# Mutating a helical minibinder against archease

This site on the protein archease posed a problem of mixed chemistry. Acidic side chains lay among lysines and a few hydrophobic groups, spread over helix, loop and strand. A binder had to cover the nonpolar surface while leaving the charged groups with either water or a suitable partner.

Target sequence: MEASYQFIDHTADVLFKAAAKTLPELFEQCGLAVEETQVDLSKVEQKKKTRFSVEGKDTERLLFNFLDELLFYKDAEQLLFNRFEIEIKEKEGGFKLHCIAHGEKLDVEKHHPKVDVKAITMHLFKVEKKRNGWEAQVLIDI

Starting binder, 65 residues: DEILKQIRYYILMARNLESKIAAGLKSPNSKKARERLKKFIKMLAKTEATIAALKAKYRERRRAQ

Predicted starting complex, target first:
Amino acid sequence: MEASYQFIDHTADVLFKAAAKTLPELFEQCGLAVEETQVDLSKVEQKKKTRFSVEGKDTERLLFNFLDELLFYKDAEQLLFNRFEIEIKEKEGGFKLHCIAHGEKLDVEKHHPKVDVKAITMHLFKVEKKRNGWEAQVLIDI
Amino acid sequence: DEILKQIRYYILMARNLESKIAAGLKSPNSKKARERLKKFIKMLAKTEATIAALKAKYRERRRAQ
Repeated sequence: MEASYQFIDHTADVLFKAAAKTLPELFEQCGLAVEETQVDLSKVEQKKKTRFSVEGKDTERLLFNFLDELLFYKDAEQLLFNRFEIEIKEKEGGFKLHCIAHGEKLDVEKHHPKVDVKAITMHLFKVEKKRNGWEAQVLIDI
Repeated sequence: DEILKQIRYYILMARNLESKIAAGLKSPNSKKARERLKKFIKMLAKTEATIAALKAKYRERRRAQ
């Protein structure tokens, strides 16, 4: 065997847990966790409102689709958010979420972003109703 | 070096956009998916232009030293 070296790719992941009394508040915390993985949220100003809706057959699919939608706005428009106004309605066949997200366009000299979030994963993904609230666990790929 | 940090960040963004574009090309089945694919392609082009501009800024600074 001749001498050699090989770089091995590895996945860097961030796992977070969130808890709140209501489902919309839980989703707000999860959104903030995803955004804060990328930037210091205190550096983000609320200059722009972005409105969107997502749906899901259950609360886990709803949360996944909400967080994935945040990545869409980052990827497609370079938008960062640090405040969310969320309404969740149960409908036949699942849930619908409406969101007003507040933030601004990425400015690397202002925000000094930490990393770029690649994807939301379903690995270790949980949304659980508890006696007095809600809990979530999400693994994000960076 | 701040310019080099910015270049590295935008290269990471470009790689992630390339991955999303490749995934979208495999499954261009809905109007929503095609519209999002076009937006990713447009943003990749902007990101690559930003990288090129930052590299030019870095090289000019080195020549001045």

The binder approached with two helices. On helix 1, Tyr9 and Tyr10 lay against target Val108, Asn16 hydrogen-bonded to target Asp116, and Lys20 paired with target Asp75. On helix 2, Arg36 paired with target Glu69, while Lys39, Phe40 and Met43 covered the target stretch from Phe72 to Gln78.

All structures and binding outcomes here were computed by a predictive model, and none was measured. Each candidate was made from the best design so far, called the parent, and compared with it. Mutations always refer to binder residues.

1. Lys46Asp ranked lower than the parent. On helix 2, Lys46 had sat near target Lys105, so reversing its charge might have turned repulsion into attraction. However, the candidate could not be placed reliably on the target, leaving no contacts to explain the result. Aspartate's poor fit to helices was one possible cause.

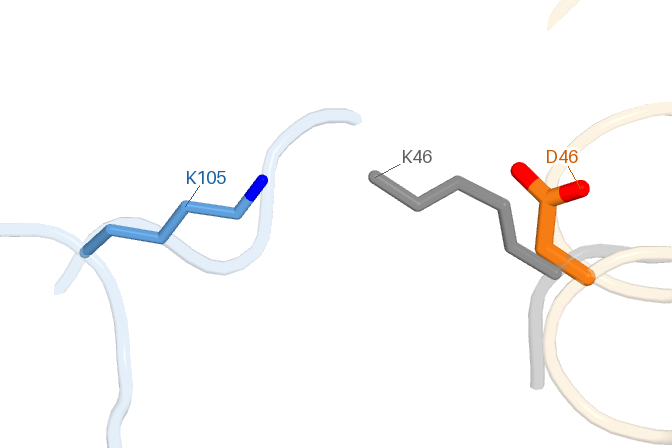
Lys46Asp is overlaid on the parent's pose near target Lys105, with the old side chain gray, the new one orange and the target residue blue. Each close-up shows one of several predicted models, with close polar atoms joined by dashes; a bond that most other predictions lack is treated as absent in the text.

2. Arg36Lys and Met43His together weakened predicted binding. In the parent, Arg36 formed a salt bridge with target Glu69 and leaned on Phe72, while Met43 lay against target Glu77 and Gln78. The candidate had no dependable binding geometry despite keeping a positive charge at position 36. The effects of the two mutations could not be separated.

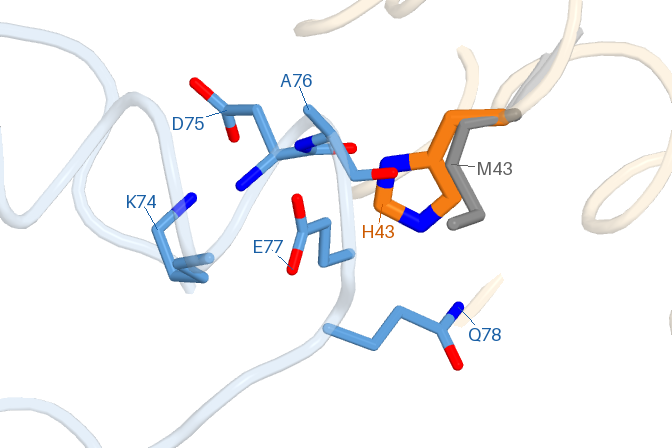
Met43His is overlaid on the parent's pose beside target residues Lys74 through Gln78.

3. Arg62Leu made predicted binding far stronger. Neither side chain, near the end of helix 2, kept a steady contact with the target. Elsewhere, binder Asn16 gained a hydrogen bond to target Asp75. Removing a charge from the arginine-rich tail may have steadied the binder's fold, but the contacts did not explain so large a gain. This candidate became the parent.

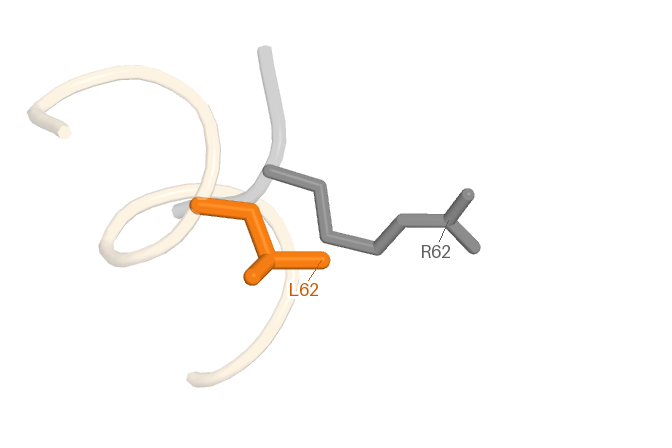
Arg62Leu is shown with no target residue near enough to draw.

4. Met43Asn was computed to be unfavorable. Methionine had rested on target Ala76, Glu77 and Gln78. Asparagine gave up Glu77 but hydrogen-bonded to Gln78 and the backbone of target Asp75. Meanwhile, binder Met13 lost target Leu106, and binder Asn16 lost its bond to Asp75. The new hydrogen bonds apparently did not repay these losses and the cost of taking an amide out of water.

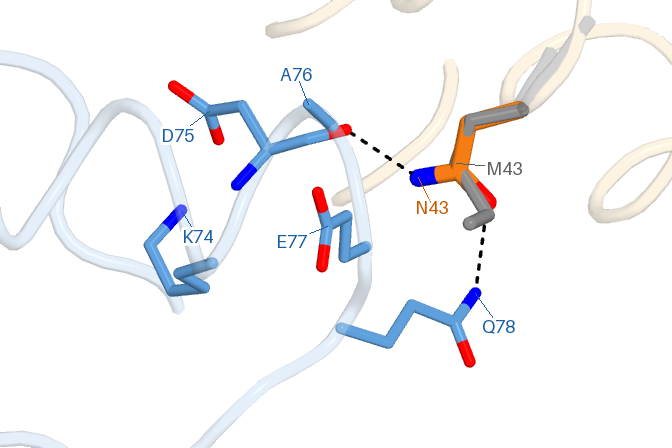
Met43Asn is shown with target Asp75, Ala76, Glu77 and Gln78.

5. Arg36His ranked far lower than the parent. Histidine still lay against target Phe72, but the salt bridge to target Glu69 was gone. Because histidine is shorter than arginine and mostly neutral, the result suggested that this position needed reach and charge as well as contact with the ring.

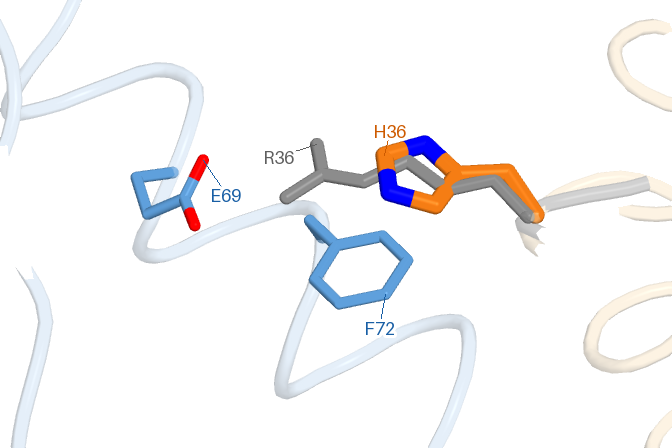
Arg36His is shown beside target Glu69 and Phe72.

6. With Glu2Arg and Arg36Gly, predicted binding was far weaker. Glu2 had hydrogen-bonded to target His112, and Arg36 had engaged target Glu69 and Phe72. No trustworthy arrangement of the complex emerged. Glycine has no side chain to make those contacts and tends to loosen helices, although the charge reversal at position 2 may also have contributed.

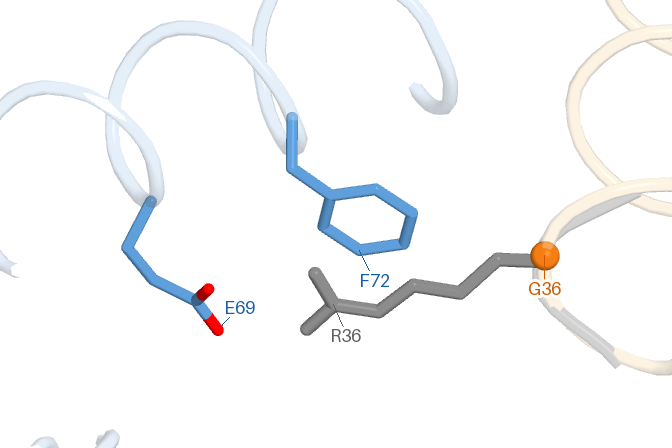
Arg36Gly is overlaid on the parent's pose near target Glu69 and Phe72.

7. Leu17Met ranked lower. On helix 1, leucine had sat against target Asp75, whereas methionine only grazed that residue and target Gln78. Both side chains are hydrophobic, so the difference plausibly came from shape, with branched leucine filling the space more steadily than flexible methionine.

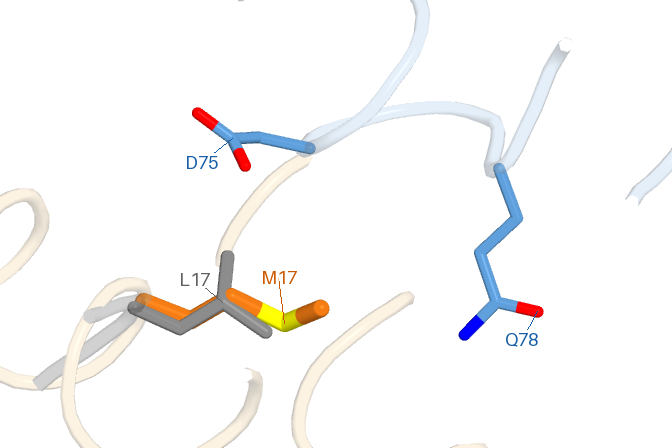
Leu17Met is shown with target Asp75 and Gln78.

8. Tyr10Phe combined with Arg36Ile was computed to be unfavorable. Phe10 kept tyrosine's contact with target Val108 and added Leu106, which binder Met13 no longer touched. Ile36 stayed on target Phe72 but could not pair with Glu69. The missing salt bridge was the likelier cause, given Arg36His, although neither mutation was tested alone.

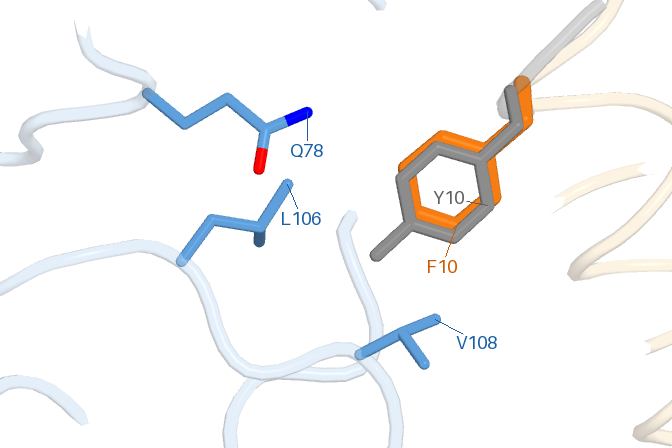
Tyr10Phe is shown with target Gln78, Leu106 and Val108.

9. Leu17Arg left predicted binding about the same. Arginine kept the contact with target Asp75, hydrogen-bonded to its backbone and formed salt bridges with Asp75 and Asp116, but also approached the positive target Lys74. Binder Leu12 and Asn16 gained contacts with Asp116, while hydrogen bonds from Asn16 to Asp75 and from binder Lys20 to the target Lys118 backbone disappeared. Gains and costs seemed to cancel, and the parent was retained.

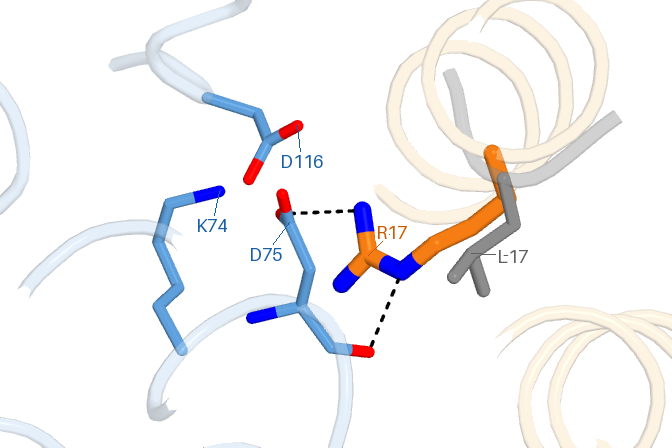
Leu17Arg is shown among target Lys74, Asp75 and Asp116.

10. Lys20Asn made predicted binding far weaker. Lysine had lain along target Asp75, formed a salt bridge with it and hydrogen-bonded to the backbone of target Lys118. The candidate's position on the target was uncertain. Short, neutral asparagine presumably could not replace an ammonium group carried on a long chain.

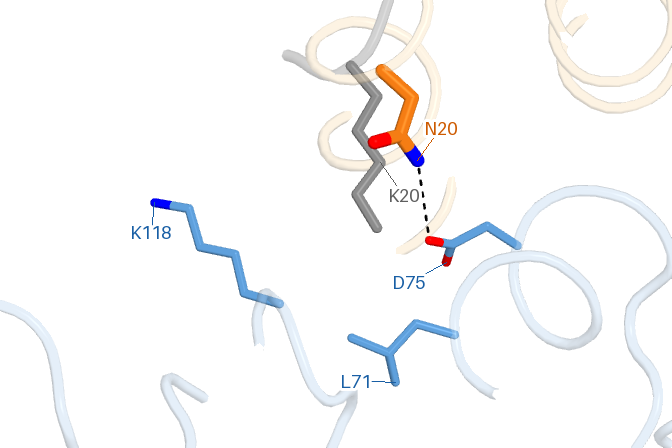
Lys20Asn is shown with target Leu71, Asp75 and Lys118.

11. Arg36Ala was computed to be strongly unfavorable. Alanine lost the salt bridge to target Glu69 and scarcely reached Phe72, and binder Met13 came away from target Leu106. Since alanine suits helices well, the loss pointed to arginine's interactions more than to helix stability.

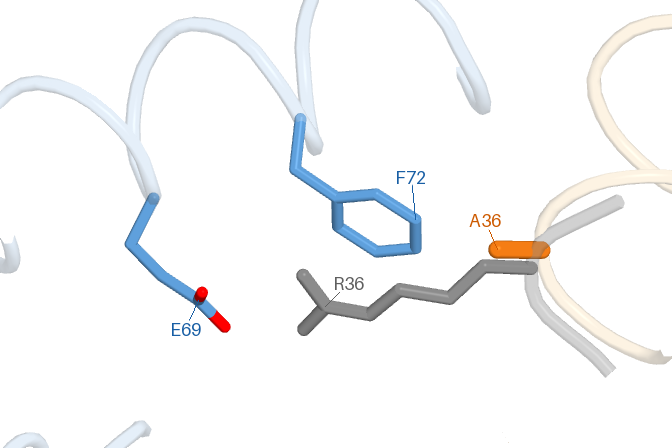
Arg36Ala is shown beside target Glu69 and Phe72.

12. Phe40Ala ranked below the parent. The phenyl ring on helix 2 had covered target Phe72, Asp75 and Ala76. Alanine only brushed Ala76, and binder Lys39 also lost its contact with that residue. A methyl group was probably too small to cover this part of the target helix.

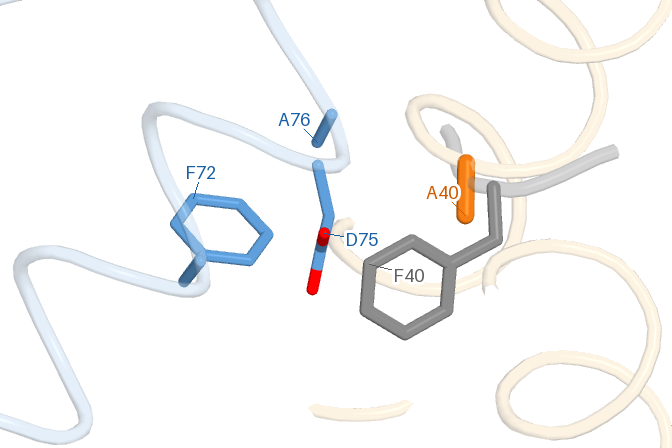
Phe40Ala is shown facing target Phe72, Asp75 and Ala76.

13. Lys20Gln ranked far lower. As with asparagine, no reliable complex was obtained, so nothing could be seen to replace lysine's bonds to target Asp75 and Lys118. The longer amide did not rescue the position, which suggested a need for the positive charge, perhaps together with lysine's full reach.

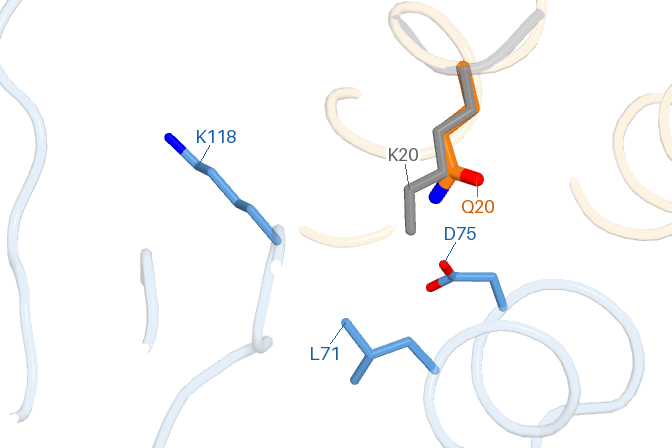
Lys20Gln is overlaid on the parent's pose near target Leu71, Asp75 and Lys118.

14. Tyr10Phe and Met13Gln together strengthened predicted binding. Phe10 again added target Leu106 to its contact with Val108, a suitable setting for a nonpolar ring. Met13 had rested on target Gln78 and Leu106, whereas Gln13 made only glancing contacts with target Lys74, Asp75, Gln78 and Asp116. The ring may have taken over Leu106 while the amide suited its polar neighbors, but neither mutation could be credited alone. Both joined Arg62Leu in the new parent.

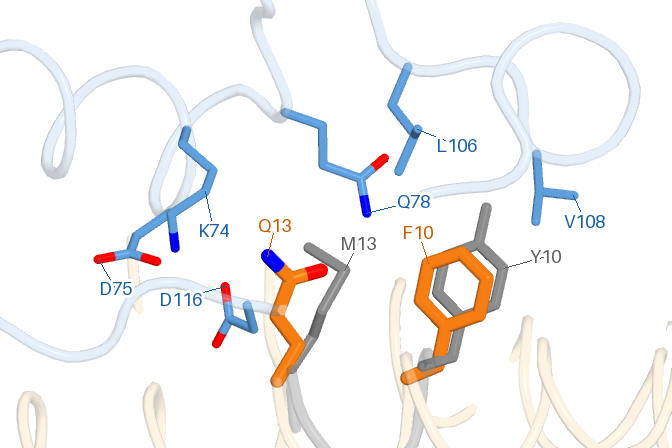
Met13Gln and Tyr10Phe are shown with target Lys74, Asp75, Gln78, Leu106, Val108 and Asp116.

15. Leu12Gln was computed to be favorable. On helix 1, leucine had hardly reached target Asp116. Glutamine settled against that loop residue and hydrogen-bonded to its backbone, which a leucine side chain cannot do. This apparently outweighed the loss of the bond between binder Asn16 and target Asp75, and the mutation was carried forward.

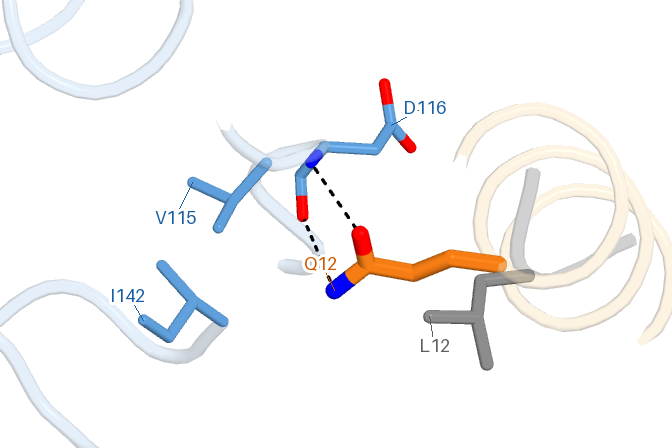
Leu12Gln is shown with target Val115, Asp116 and Ile142.

16. With Gln12Asn and Phe40Trp, predicted binding was weaker. Asn12, one methylene shorter, lost the backbone hydrogen bond and only skimmed target Asp116. Trp40 kept target Asp75 but lost Phe72 and Ala76. Too little reach at one position, too much bulk at the other, or both could have been responsible.

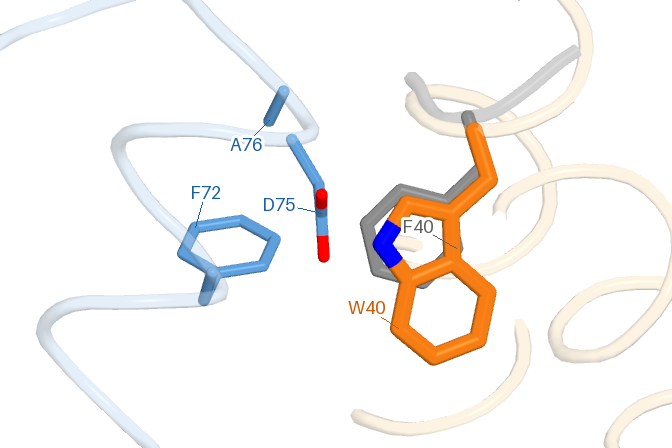
Phe40Trp is shown facing target Phe72, Asp75 and Ala76.

17. Phe40Tyr with Arg63Ala ranked about level with the parent. Tyrosine held target Phe72 and Asp75 but not Ala76, and binder Lys20 lost its close packing against Asp75. Position 63 had no lasting target contact before or after. Neither mutation was kept.

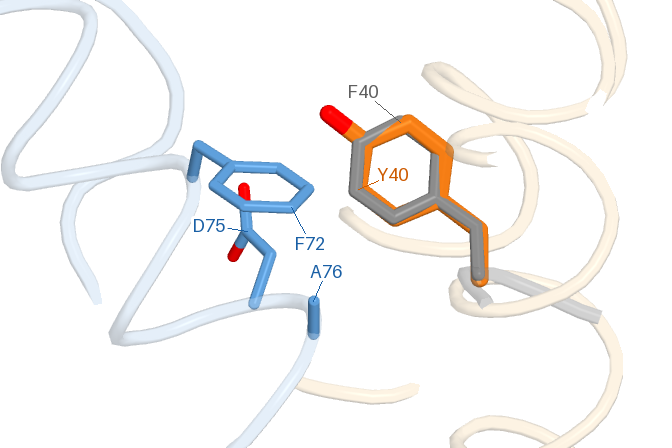
Phe40Tyr, from the double mutant, is shown with target Phe72, Asp75 and Ala76.

18. Phe40Tyr alone left predicted binding essentially unchanged. The ring again lost target Ala76, and binder Lys20 again lost its packing on target Asp75. The added hydroxyl thus seemed tolerated without benefit, and comparison with the preceding candidate implied that Arg63Ala had done little. The parent stayed.

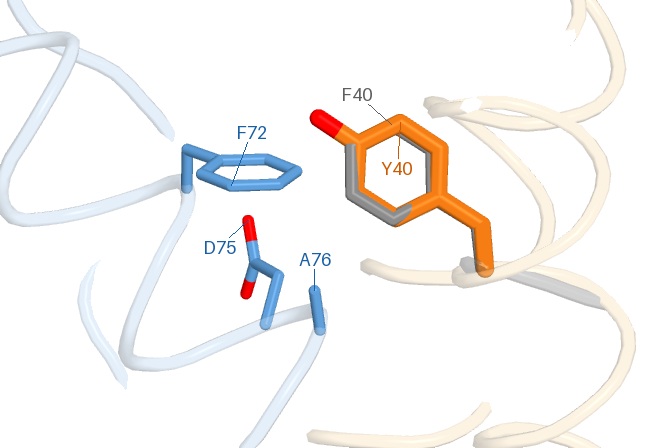
Phe40Tyr alone is shown with target Phe72, Asp75 and Ala76.

The best design was candidate 15, carrying Tyr10Phe, Leu12Gln, Met13Gln and Arg62Leu. It ranked far higher than the start, and its interface was predicted with confidence. In the final model, binder Gln13 hydrogen-bonded to target Gln78 and Asp116, joining binder Tyr9, Gln12 and Asn16 around that aspartate.

Final sequence: DEILKQIRYFIQQARNLESKIAAGLKSPNSKKARERLKKFIKMLAKTEATIAALKAKYRERLRAQ

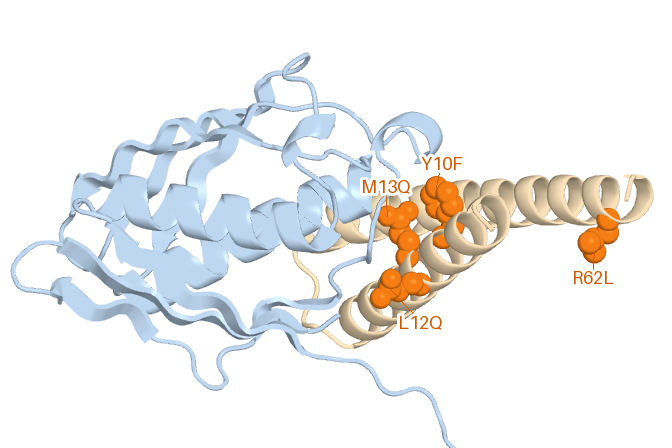
The final complex is shown with the target pale blue, the binder pale orange and the side chains that differ from the start as orange spheres.

Against this target, the predictions most clearly favored two long, positive binder side chains: Lys20 facing target Asp75, and Arg36 facing target Glu69 and Phe72. Every candidate that replaced either ranked lower. Around them, the preferred binder residues were Leu17 against target Asp75, a phenylalanine-sized ring at position 40 over target Phe72, and Met43 along target Glu77 and Gln78. Arginine at 17 and tyrosine at 40 were tolerated without gain.

Along helix 1, the predictions favored glutamine at 12, long enough to reach the backbone of target Asp116. They also favored the combination of nonpolar Phe10, on target Leu106 and Val108, with polar Gln13. Away from the interface, Leu62 was strongly favored for reasons the contacts left open. The changes to avoid were neutral amides at 20, shorter uncharged residues at 36, methionine at 17, alanine at 40, asparagine at 43 and aspartate at 46. Extra hydrogen bonds or salt bridges did not by themselves ensure stronger predicted binding, and had to be weighed against the contacts they displaced.